Side-chain replacements in a minibinder against an ascorbate-specific EIIA component

The surface covered by the binder consisted of a largely hydrophobic helical face and a neighbouring stretch, rich in loops, that mixed aromatic, aliphatic and basic side chains. It belonged to the ascorbate-specific PTS system EIIA component from Bacillota, and the binder was a helical protein of 93 residues. All structures and effects on binding described here were computed, and none was measured.

Target sequence: MLSKLLDQDTVRVGVECQDWQQAVRAGSHLLVTKECVEERYIHAIIRNHQKLGPYMVIAPGIVLAHARPEDGVLKLSMSLVILTYPVVFGNFTNDPVKIVFTLGAKDANSHLEVLAQLIGLLTNEEDMRKIMQANSQEEVIAVIRQYP

Starting binder sequence: MSENERAFERSLSAAIKVILGNFLGDLLTREDLERLSEAVFRMLRRGASVEEIYRYLDRELRRIGLGEMDAREIARSFAEQNRFLAEIFRRAQ

The predicted pose of the binder on its target:
């Protein structure tokens, strides 16, 4: 499943961001450009983080930026951005963030299926090291291919 | 417990928060999100039924201020999602 969502259009390596808002925008704008989510989806993600705190920082160095389907999801989509320098999101346990996933899911079943595959990836230490140390989108996509 | 098992439990806990925050973000305080997610995590770890999780969520959402119809619909949806997660986690072990 991940390999169907993440490709050359939705993976970026070496992105510089000054703060967590820029990091969220970097990942979610890729999905806006592909018409997978509406611009207001980005605002919803930022609003959720501001209100509820850094619950979206789901593992050391990793954020899953997301909001509700009603906040502007048009079709199932995902992006992955690897930051040049890690950025603080405010999660004492998992900061700083280097990897930004953005998820647009239209329904509960697809949302859960993507989460399950993502958990599989996040619990594989070797694959995560390869992604964290990647210097090109090709290196990242090669790892993601193992998650059909 | 191995590092993979610890990472797995952290990922389950995070997934529960993602589900709750995603659907209830407008209505929950930060404290409510943490409290509800921890309770659901503990229920899933001990093998709680979908019915038990549903009744817990229905009660708590009404206490937070959702109307009866909204709380029931949301609680049913989340109980089904947590059953799905529990099956995925059982298969991964």
């Amino acid at each position: 499943m991940l390999s169907k969502l993440l490709d050359q259009d939705t993976v970026r390596v070496g992105v510089e961001c000054q703060d967590w808002q820029q990091a969220v925008r970097a990942g979610s704008h890729l999905l806006v450009t592909k018409e997978c989510v509406e611009e207001r989806y980005i605002h919803a993600i930022i609003r959720n983080h501001q209100k509820l705190g850094p619950y979206m920082v789901i593992a050391p160095g990793i954020v899953l930026a997301h909001a509700r389907p009603e906040d502007g999801v048009l079709k199932l989509s995902m992006s992955l951005v690897i930051l040049t320098y890690p950025v603080v999101f405010g999660n004492f346990t998992n900061d700083p963030v280097k990897i930004v996933f953005t998820l647009g899911a239209k329904d509960a079943n697809s949302h859960l299926e993507v989460l399950a595959q993502l958990i599989g990836l996040l619990t594989n230490e070797e694959d995560m090291r390869k992604i964290m140390q990647a210097n090109s989108q090709e290196e990242v996509i090669a790892v993601i291919r193992q998650y059909p | 417990m191995s590092e993979n098992e610890r990472a797995f439990e952290r990922s389950l806990s995070a997934a529960i928060k993602v589900i709750l925050g995603n659907f209830l973000g407008d209505l929950l305080t930060r404290e409510d999100l943490e409290r509800l997610s921890e309770a659901v995590f503990r229920m899933l770890r001990r093998g709680a039924s979908v019915e038990e999780i549903y009744r817990y969520l229905d009660r708590e959402l009404r206490r937070i201020g959702l109307g009866e119809m909204d709380a029931r619909e949301i609680a049913r949806s989340f109980a089904e999602q947590n059953r799905f997660l529990a099956e995925i986690f059982r298969r991964a072990q």

In the starting design, which was the first running best, binder helix 1 ran from target I119 and T123 to target Y55, H66 and R68. The following loop and helix 2 met target K51 and L52, while helix 4 lay against target L112 and A116.

The first mutant, N4Y/V18T/F23W, probably bound much less tightly, according to the prediction. Binder V18 had rested on target L64 and H66, whereas N4 and F23 only grazed the surface. The mutant could not be placed reliably, so a penalty for burying the threonine hydroxyl remained conjecture.

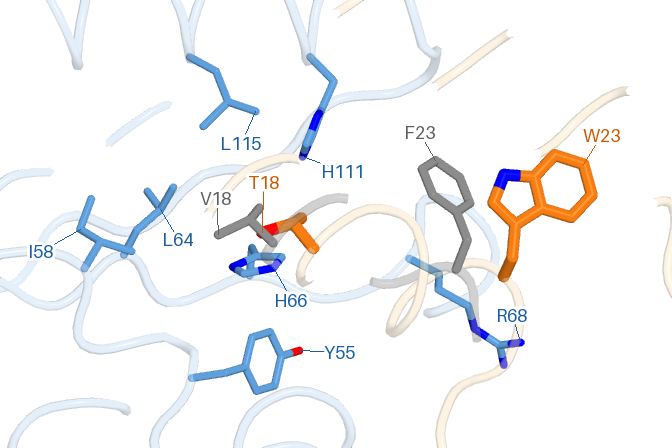
V18T and F23W, laid onto the earlier pose near target L64, H66 and R68, with old side chains gray, new ones orange and target residues blue. The close-ups each come from a single predicted structure, whose polar contacts are dashed; the discussion ignores those that don't recur across predictions.

When A7H was introduced, the modelled complex was weaker. Binder A7 in helix 1 had lain just within reach of target T123. No dependable pose emerged, but the larger imidazole ring may have lacked room there.

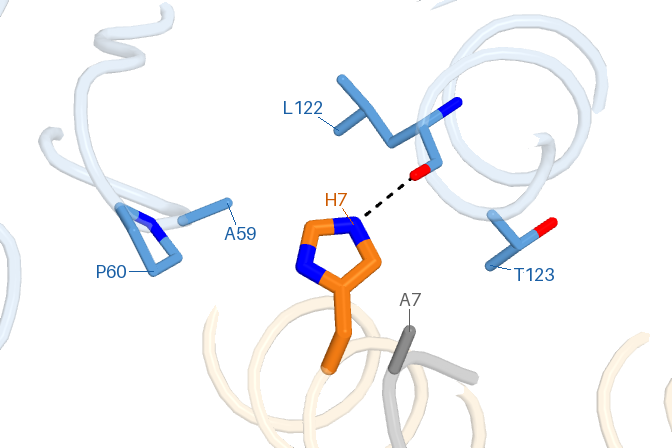
A7H with target P60, L122 and T123.

The V18A/L27E/Q81R change seemed to hurt predicted binding, and left the binder's position uncertain. Alanine shortened the side chain facing target L64 and H66, glutamate added charge near target K51, and arginine replaced a glutamine lying on target L112. Either lost packing or charge beside a leucine could have been responsible.

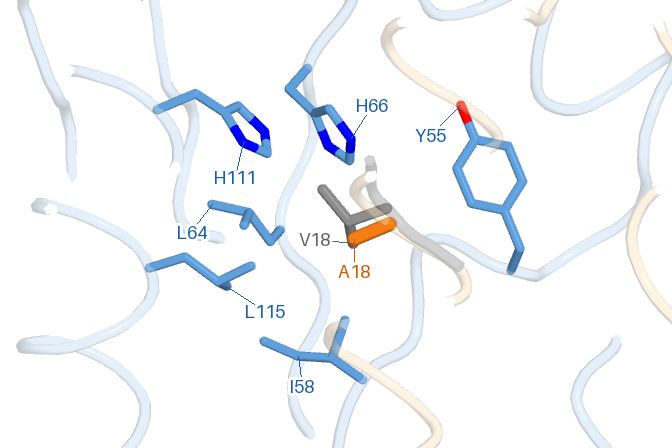
V18A with target L64, H66 and L115.

The F8H/G25Q/Q81S mutant, built from the running best, was predicted to be by far the weaker binder. Binder F8 had covered target I119 and T123, Q81 had met target L112, and the G25 backbone had hydrogen-bonded to target K51. Reduced hydrophobic cover and a less pliable loop were both plausible causes, with no trustworthy pose to separate them.

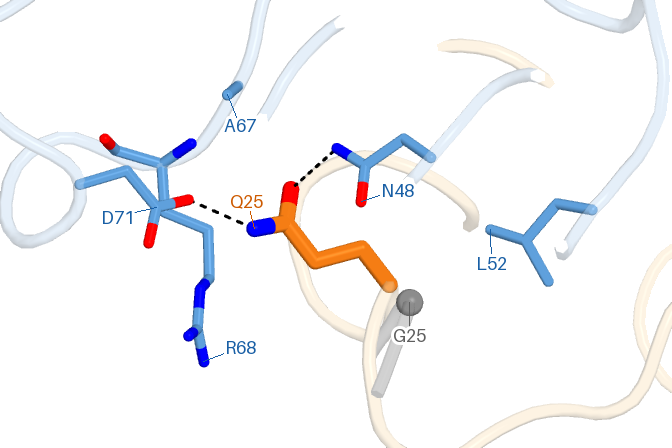
G25Q with target N48, L52 and R68.

The affinity of F8V/K17E/F84A was estimated to be far below that of the running best. The replacements removed the rings lying on target I119, T123 and L112, and reversed the charge beside target Y55. Less nonpolar surface was presumably buried, although the geometry was unresolved.

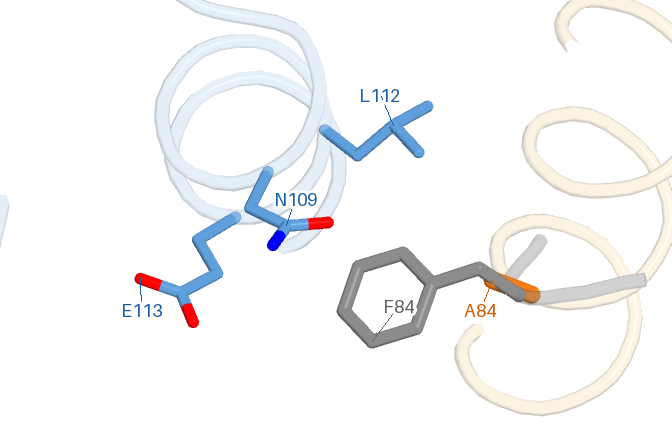
F84A, laid onto the earlier pose near target N109, L112 and E113.

R10F/I19V/F84W probably left the binder holding the target much less tightly in the model. Binder R10 had only brushed target I58, while I19 had sat on target L112 and L115, and F84 on L112. No convincing arrangement was found; keeping the latter two side chains hydrophobic had not protected the combination.

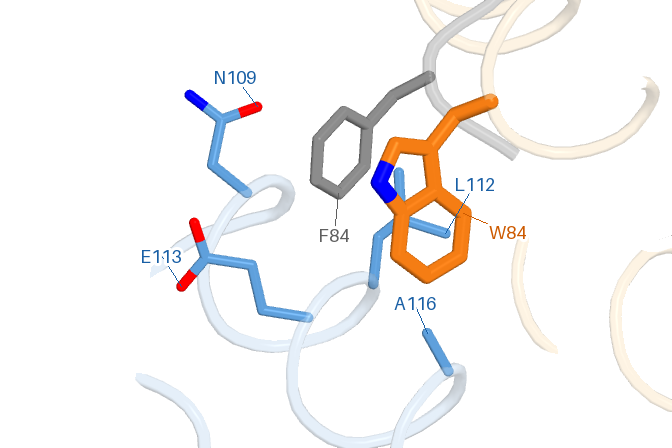
F84W with target L112, E113 and A116.

When F8I/A14V/I19F was introduced, the computed complex was much weaker and poorly defined. Binder position 8 lost its ring, while larger side chains replaced A14, against target I58, and I19, against target L112 and L115. All remained nonpolar, which suggested a problem of shape.

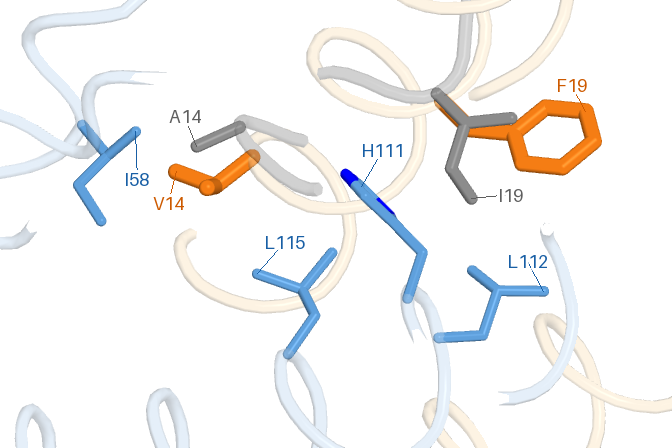
I19F and A14V with target I58, L112 and L115.

The F8T/A14F/V18N change seemed to hurt predicted binding badly. It put polar groups at two hydrophobic contacts of binder helix 1, and a large ring where alanine had met target I58. Both desolvation and crowding were possible, but no reliable structure showed either.

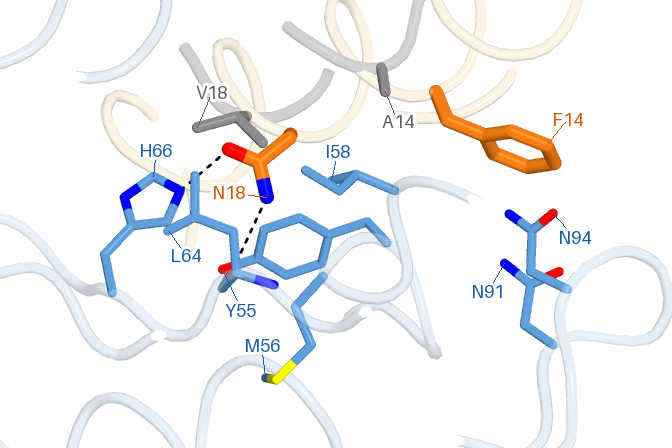
V18N and A14F with target Y55, I58, L64 and H66.

Made from the running best, N4G/T29E/R30M was computed to be the weaker binder. Binder N4 and T29 had been marginal to the interface, while R30 in helix 2 had leaned on target L52 and G53. Glycine may have loosened helix 1, but with the pose uncertain, the contacts gave no explanation.

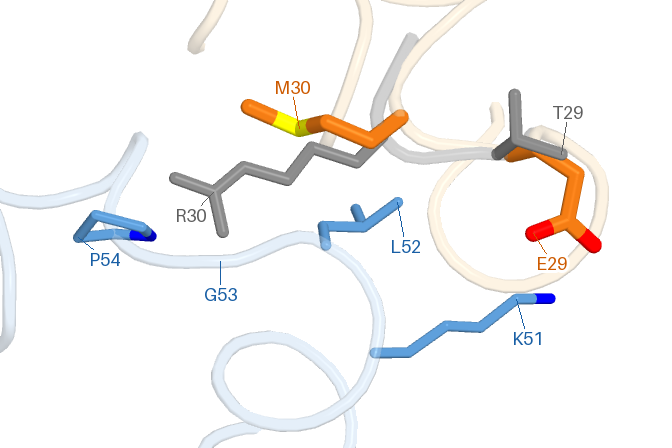
R30M and T29E with target K51, L52 and G53.

For N4E/S11N/G21E, the estimated affinity was much lower than that of the running best. Binder S11 had touched target I119, N4 had lain near target E125, and G21 had skimmed target L52 and Y55. The mutant found no settled position, perhaps because one new carboxylate faced a like charge and the other a largely nonpolar patch.

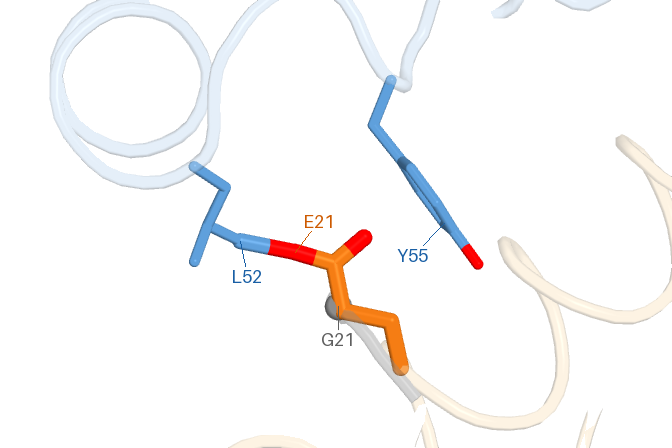
G21E with target L52 and Y55.

V18M alone probably loosened binding, judging from the prediction. Binder V18 had fitted against target L64 and H66, and the methionine mutant could not be positioned with confidence. The site appeared to suit a compact, branched side chain better than a long, flexible one.

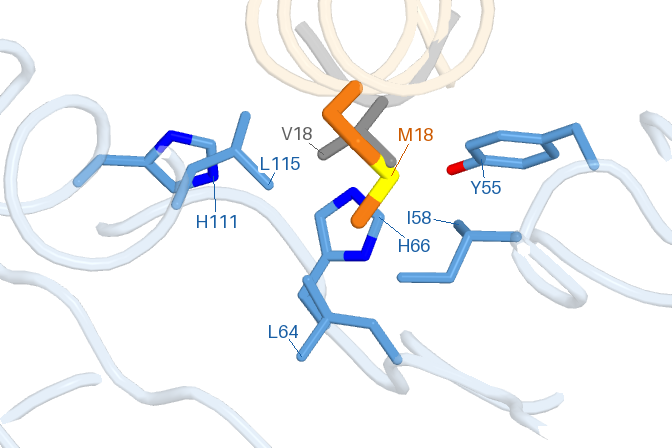
V18M with target I58, L64 and H66.

When V18L/D26W/L33F was introduced, the predicted complex was about as tight as before. Binder L18 kept target H66 and exchanged L64 for Y55, M56 and I58. In the binder loop, W26 retained the backbone hydrogen bond to target K51 and lay against target R68 in place of a salt bridge. Binder F33 covered target L52 and Y55, as leucine had. Gains and losses may have cancelled, and the starting design remained the running best.

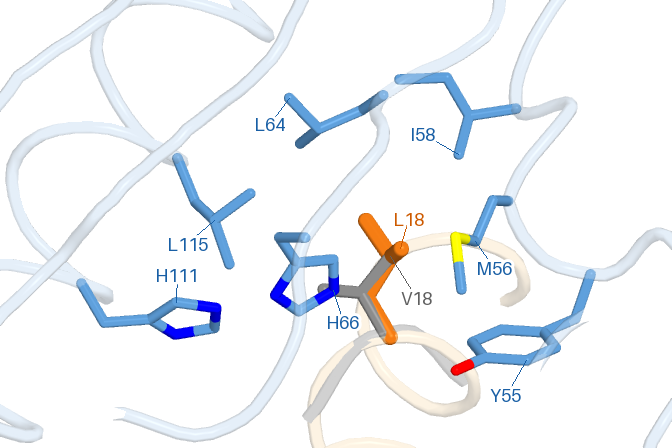
V18L with target Y55, M56, I58 and H66.

The G21V change seemed to help predicted binding greatly. Where glycine in binder helix 1 had scarcely reached the target, valine nestled against target L52, Y55 and H66. It probably filled a gap, and may also have steadied the helix. Nearby, binder N22 gained contact with target H111, and L28 replaced G25 as a backbone partner of target K51, although binder D26 lost its salt bridge to target R68. G21V was carried forward.

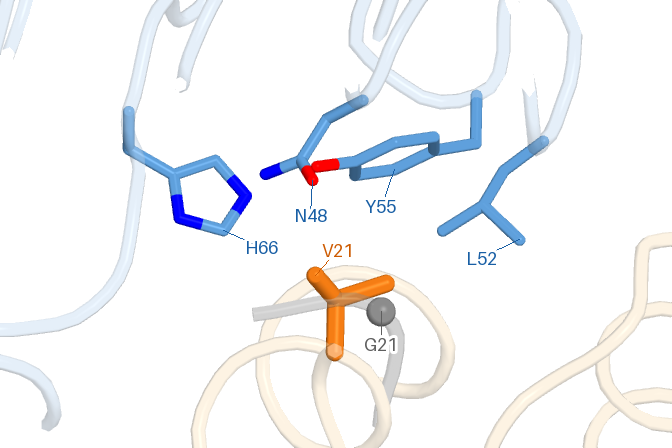
G21V with target L52, Y55 and H66.

The K17S/V18Y/L24D mutant, built on this new running best, was predicted to be much the weaker binder. Binder K17 had lain along target Y55, V18 against target H66 and L115, and L24 at the edge of target R68. No credible pose resulted. Tyrosine may have been too large for position 18, though its effect was not isolated.

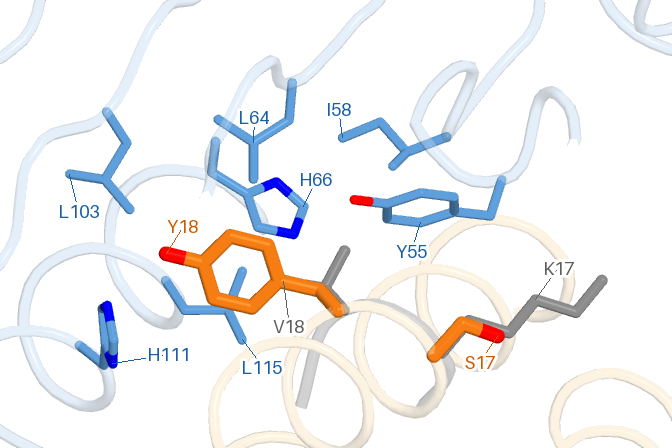
V18Y and K17S with target Y55, H66 and L115.

The affinity of F8S/N22F/F23H was estimated to be far above that of the running best. Binder N22 had touched target H111 and made a backbone hydrogen bond with target R68. The F22 ring spread across target P69, A105, D107, A108 and H111, while binder H23 supplied a backbone bond to R68, which F23 had hardly reached. Binder S8 gave up target T123, and S11 and L85 also lost contacts, but I19, S77 and E80 came against target L112. Burial of the new ring was a likely contributor, though never tested alone. All three replacements were kept.

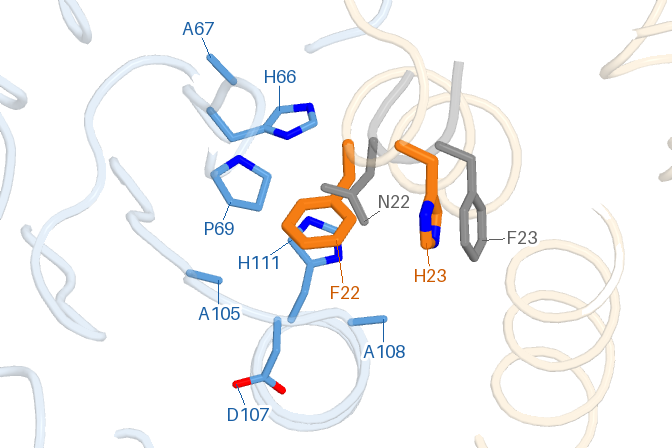
N22F and F23H with target P69, A105, D107, A108 and H111.

A79V/Q81M/F84R probably tightened the modelled binding. In binder helix 4, M81 extended the glutamine's contacts with target L112 and L115 to A116, offering a nonpolar chain to a nonpolar face. Binder R84 stayed on target A116, as phenylalanine had, and added a salt bridge to target E113. Position 79 made no lasting contact before or after. Binder E73 gained target A108, while I19 and S77 left target L112. Either packing or charge pairing could have explained the gain, and the whole set was carried forward.

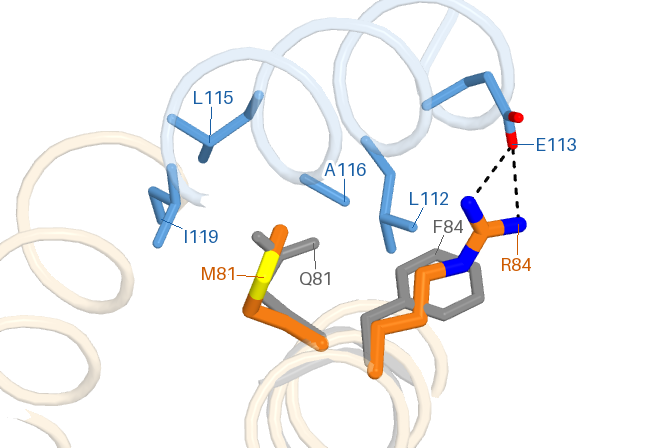
Q81M and F84R with target L112, E113, L115 and A116.

When K17I/V21S/T29K was introduced, the computed strength of the complex hardly changed. Binder I17 lay on target Y55 as lysine had, and position 29 stayed peripheral. Binder S21 traded the valine's packing for a hydrogen bond to target H66, and binder E34 gained one to target Y55. These bonds may have offset the lost packing, and the replacements were not adopted.

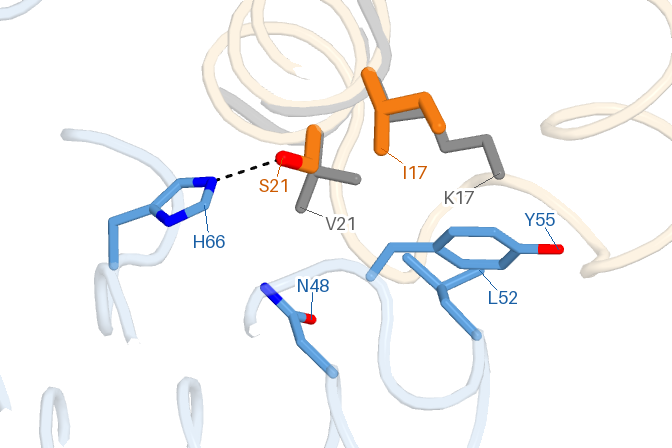
V21S and K17I with target L52, Y55 and H66.

The best design overall was therefore F8S/G21V/N22F/F23H/A79V/Q81M/F84R, which had a confidently modelled interface and was predicted to bind far better than the start.

Final binder sequence: MSENERASERSLSAAIKVILVFHLGDLLTREDLERLSEAVFRMLRRGASVEEIYRYLDRELRRIGLGEMDAREIARSFVEMNRRLAEIFRRAQ

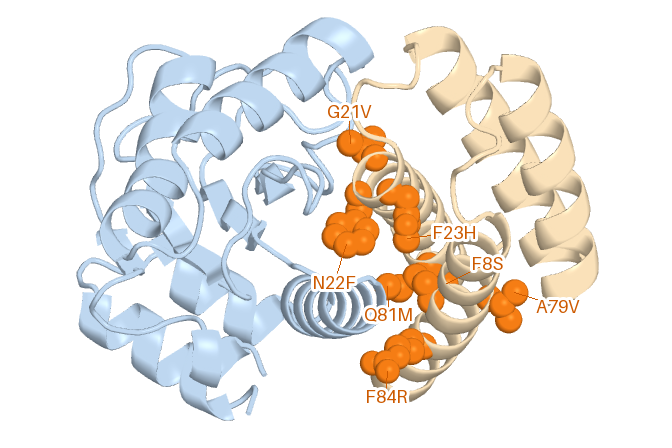
The final complex, with the target pale blue, the binder pale orange and side chains that differ from the start as orange spheres.

The predictions favored an interface carried by binder helices 1 and 4, supported by loop backbone bonds to target K51 and by helix 2 on target L52. Position 21 was best served by a small, uncharged side chain facing target L52, Y55 and H66: valine gave the only gain traced to a single replacement, and serine was tolerated in combination. Position 18 suited valine or, in one combination, leucine. As parts of larger sets, the predictions also favored phenylalanine at 22 between target P69 and H111, histidine at 23 by target R68, methionine at 81 on target L112, L115 and A116, and arginine at 84 opposite target E113. They disfavored histidine at 7 and methionine at 18. Less certainly, because other replacements accompanied them, they also weighed against added bulk at 14, resizing of I19, alanine, polar or aromatic side chains at 18, and glutamate at 21.